The binder covered a mostly helical face of the flagellar protein FliJ from Halieaceae, where a strip of aromatic and leucine side chains ran between charged and polar residues. Nothing was tested at the bench: the structures, like every change in binding described here, were a model's predictions.

Target sequence: MRKHRLDKVGVVAKGKVDTAASRLRDALRSEQAEQTRLEQLTEFSREYDQFLERRDADTLSPRQLEEYRRFMHRLHVAVDSQVQTASVSSETVASCSTEWQQASLRERALKNLITQQNAEADREEEKREQAKLESNWTRNPELEG

Starting binder: NNEDLSEALKELIAGLEAFKKAFERKLKTSDPEEAPKYKRMLKRLNKFLKKIKKMLKEVEEEE

The binder began with two helices against the target. On the first, L12, L16 and F19 lay along a patch formed by target Y48, Y68, F71 and L75. On the second, F48, K51, I52 and M55 gathered around target F44. Each variant was built on the best design so far and compared with it, and all edits were to the binder.

E11->R reversed a charge on the first helix, where the glutamate had formed a salt bridge with target R74. The variant ranked about the same and was set aside. Its placement on the target was too uncertain to read, so the structure could not explain why the reversal cost so little.

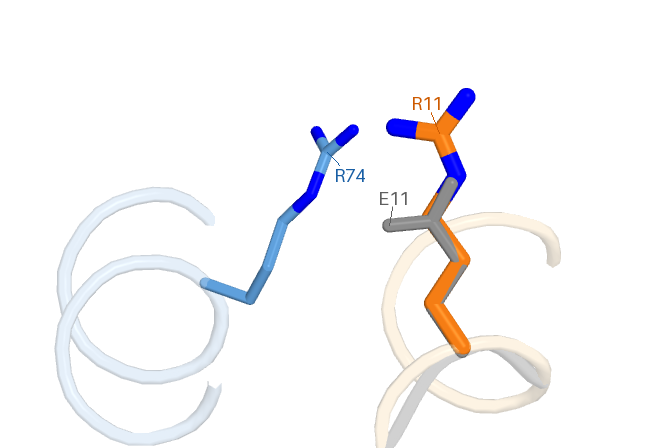
E11->R near target R74, overlaid on the earlier pose, with the old side chain gray, the new one orange and target residues blue. In every panel, a dashed line is a polar contact in that particular model; the description keeps to bonds found in a majority of the models.

L16->A shortened a first-helix leucine that had rested on target Y48. This was predicted to improve binding, and the edit was kept. A16 now touched target F71, while binder L45 took up contact with Y48 and binder L5 left target R37. The smaller side chain probably let the helices settle differently against the aromatic patch.

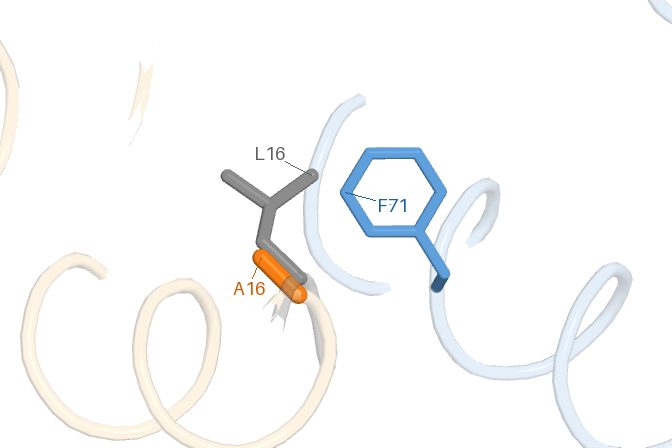
L16->A beside target F71, with the old binder overlaid on the new pose.

M41->D put an acid on the second helix in place of a methionine lying against target F51. The variant ranked far better and became the best design so far. D41 still touched F51 and added a salt bridge to target R55. That pairing was the likely source of the gain, since a carboxylate at the rim of the patch could answer a charge that methionine could not.

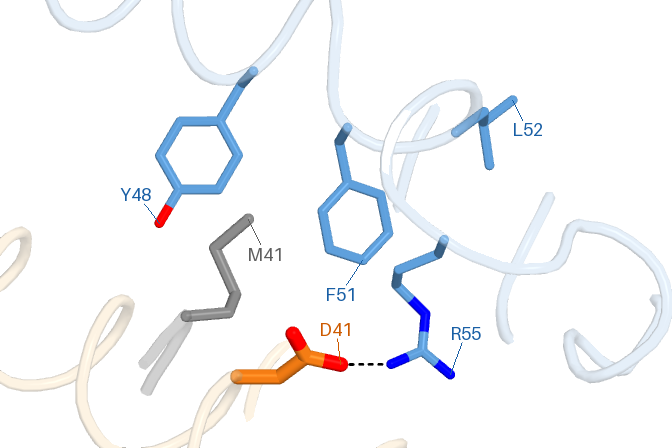
M41->D with target Y48, F51, L52 and R55.

F48->V/E62->L changed two second-helix residues. F48 had reached target F44, Y48, F71 and L75, and E62 had paired with target R37 while sitting near target E34. Together the edits were predicted to impair binding severely, and they were dropped. No reliable pose emerged. Valine could hardly fill the space of a central aromatic ring, but leucine could not make a salt bridge either, so the loss could not be assigned to one edit.

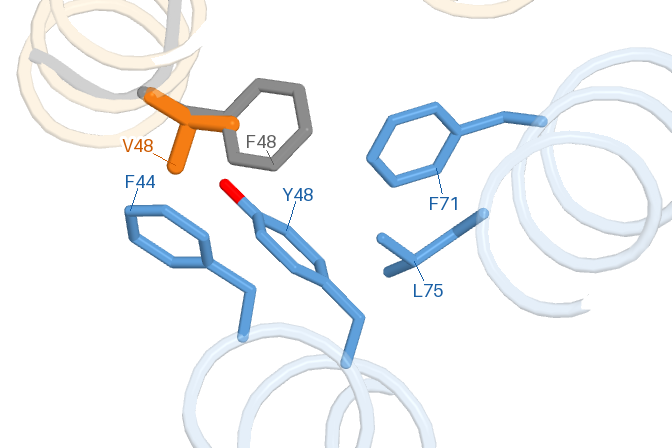
F48->V among target F44, Y48, F71 and L75, overlaid on the earlier pose.

R44->K exchanged one positive side chain for another on the second helix, close to the like charge of target R54. It ranked far worse, and the arginine stayed. K44 remained near R54, so the contacts offered no explanation for the drop.

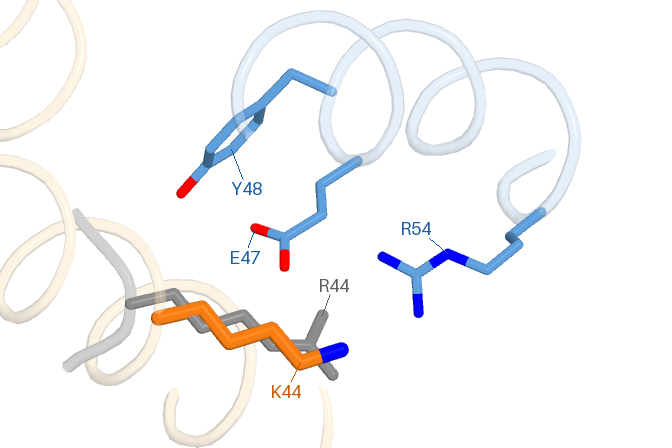
R44->K with target E47, Y48 and R54.

F19->M/L45->A altered both helices, removing a ring that had nestled among target F51, E67, Y68 and F71 and a leucine that had covered target Y48. Predicted binding was greatly impaired, and neither edit was kept. M19 reached only Y48 and Y68, A45 scarcely met Y48, and the bridge from binder D41 to target R55 disappeared. Thinner packing over the aromatic patch was a plausible cause, though the share of each edit was unknown.

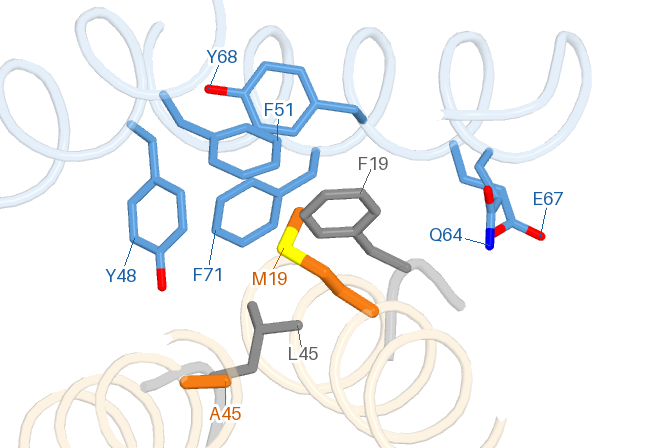
F19->M/L45->A with target Y48, F51, Q64, E67, Y68 and F71.

In A22->S/K37->Q, the first-helix alanine had lain against target Q64, and the second-helix lysine had only grazed target R55 and T59. The pair ranked better, and both edits were carried forward. S22 stayed on Q64, and Q37 settled against R55. Removing a positive charge beside that arginine may have helped, as may a hydroxyl beside the glutamine, but the two were not separated.

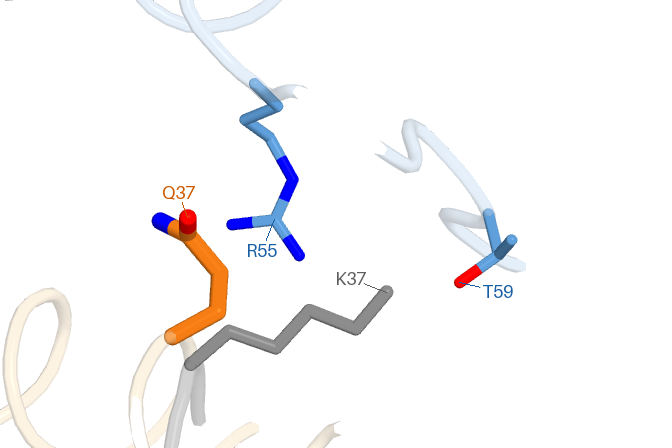
K37->Q with target R55 and T59.

G15->A added a methyl group where the first helix had just brushed target F71 and R74. The ranking hardly moved, so glycine remained. A15 made fuller contact with both residues, but binder E11 lost its backbone hydrogen bond to R74, and the effects may have cancelled.

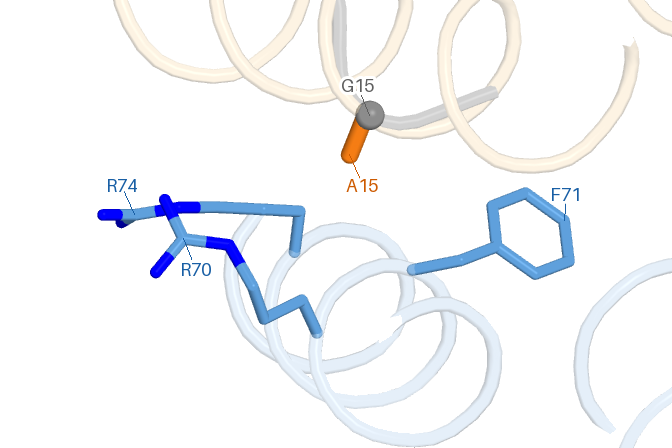
G15->A with target R70, F71 and R74.

Q37->A trimmed the new glutamine that leaned on target R55. Predicted binding was essentially unchanged, and Q37 was retained. A37 had no lasting contact with the target, which suggested that the glutamine's packing mattered little. If this position had contributed to the earlier gain, losing the lysine was the likelier reason.

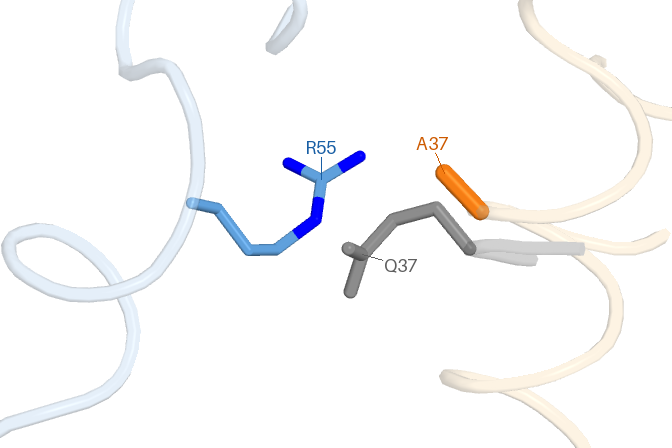
Q37->A beside target R55.

I52->L rearranged the branching of a second-helix side chain resting on target F44. This variant ranked worse and was discarded. L52 still met F44, but binder F48 lost target L75 and binder L5 lost target S81. Isoleucine's shape may have helped hold the neighbouring side chains in register.

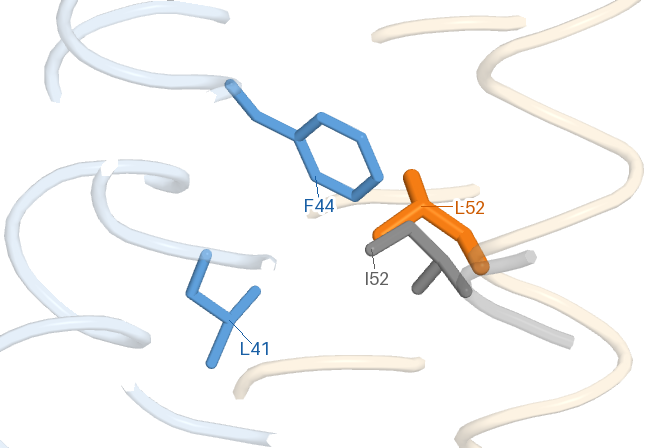
I52->L with target L41 and F44.

A18->R lengthened a first-helix residue that had made only glancing contact with target E67. The result was level with the best design so far, which stood. R18 lay along E67 and formed a salt bridge with it. At an exposed edge, the cost of shedding water and ordering a long side chain may have offset the attraction.

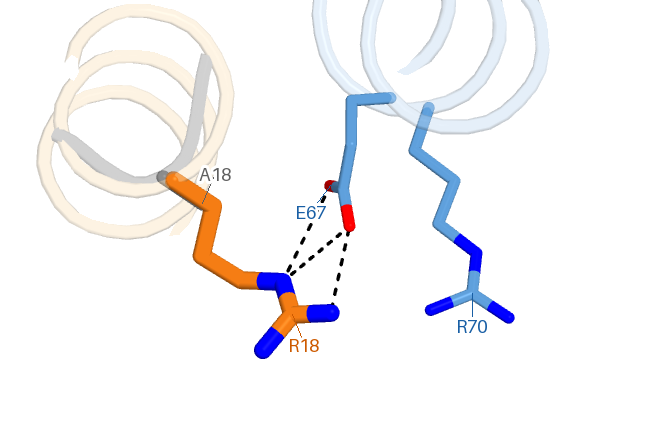
A18->R with target E67 and R70.

E11->A/A18->G cut back two first-helix residues: E11, which had held target R74 by a salt bridge and a backbone hydrogen bond, and A18, at the fringe of target E67. The combination was predicted to impair binding sharply and was rejected. A11 only skimmed target F71 and R74, and G18 made no stable contact. The pose shifted, with binder L5 moving from target S81 and Q82 to R37 and L41. Because arginine had been tolerated at position 11 in the starting design, the missing bridge was not a sufficient explanation. A long side chain may have been useful there, or glycine may have loosened the helix.

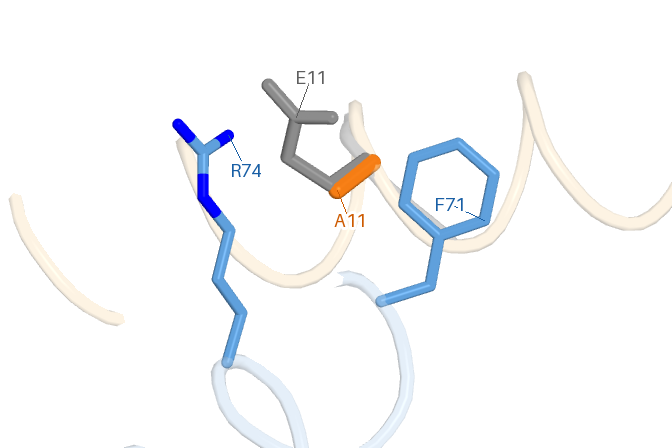
E11->A with target F71 and R74, with the old binder overlaid on the new pose.

K26->G/M55->I replaced a first-helix lysine touching target Q64 and a second-helix methionine spanning target R37, Q40 and L41. The variant ranked neither appreciably better nor worse and was not adopted. G26 nearly lost Q64, and I55 kept only R37. Elsewhere, binder F23 gained target R55 and Q64, and binder Y38 hydrogen-bonded to Q64, perhaps making up the difference.

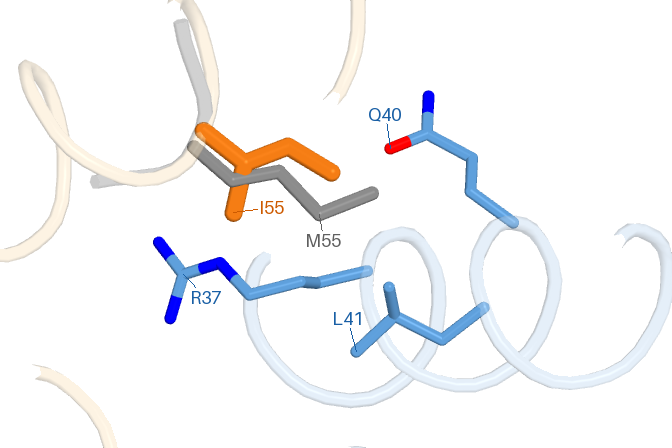
M55->I with target R37, Q40 and L41.

D4->N/L12->V neutralized an aspartate that had only just reached target S81 and shortened a leucine seated against target F71, R74 and L75, both on the first helix. It ranked far worse, leaving the best design so far in place. N4 remained marginal, while V12 lost F71, as did binder F19. The contacts pointed toward valine's shorter reach, although that edit was never tried alone.

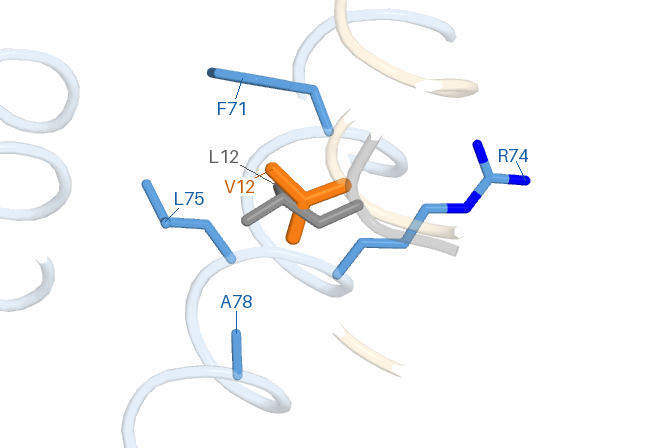
L12->V with target F71, R74, L75 and A78.

E58->D shortened a second-helix acid in faint contact with target R37. No real change in binding was predicted, and glutamate stayed. D58 was just as peripheral, which probably explained the indifference to length.

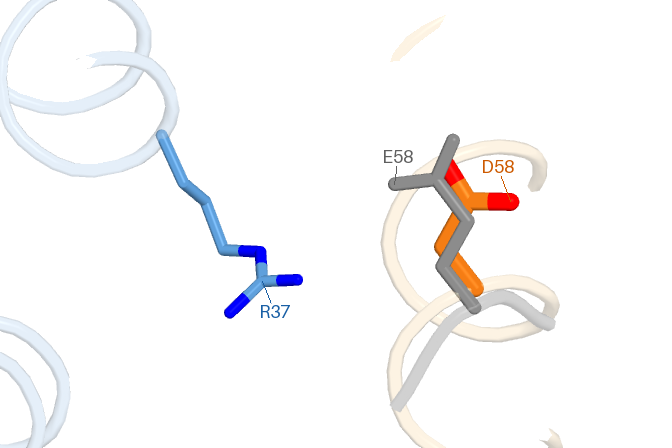
E58->D beside target R37.

A16->S added a hydroxyl to the alanine that sat against target F71. The variant ranked far worse and was abandoned. S16 only brushed target Y48 and F71, binder L5 lost target S81 and Q82, and binder E11 lost its backbone hydrogen bond to target R74. A hydroxyl was probably costly to bury among aromatic rings. With leucine also ranking below alanine, the site appeared to suit something both small and nonpolar.

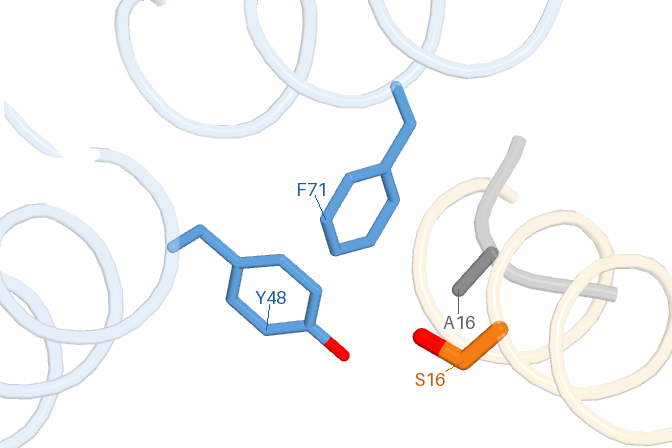
A16->S with target Y48 and F71.

The best design overall carried L16->A/A22->S/K37->Q/M41->D. It ranked far better than the start, and its interface was predicted with confidence.

Final binder: NNEDLSEALKELIAGAEAFKKSFERKLKTSDPEEAPQYKRDLKRLNKFLKKIKKMLKEVEEEE

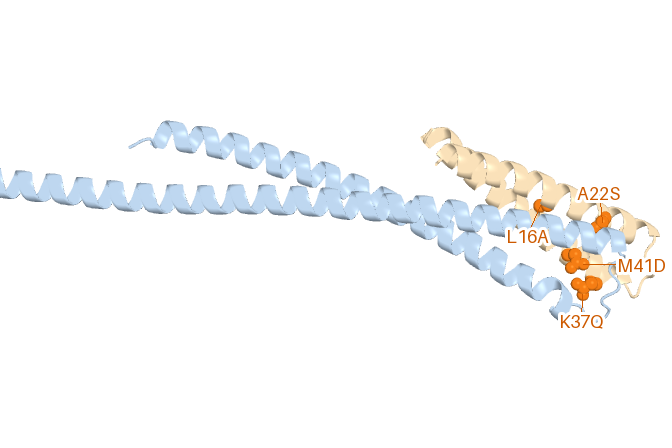
The final complex, with the target pale blue, the binder pale orange and the side chains that differ from the start as orange spheres.

The predictions favored a closely fitted nonpolar surface over target F44, Y48, F51, Y68, F71 and L75. In the binder, that meant aromatic rings at 19 and 48 and leucines at 12 and 45, although each was changed only alongside another edit. Single edits gave firmer support to alanine at 16, isoleucine at 52 and, above all, aspartate at 41 facing target R55. Arginine was preferred to lysine at binder 44, for reasons that remained unclear.

Around the rim, the favored design kept E11 and E62 opposite target R74 and R37, with neutral residues at 22 and 37, though neither salt bridge was shown to be essential. Extra contact at binder 15 or 18 brought no predicted gain, and 58 accepted either acid. The changes to avoid, by these predictions, were shrinking the large nonpolar side chains at the centre, placing bulk or a hydroxyl at 16, and stripping back 11 and 18 together.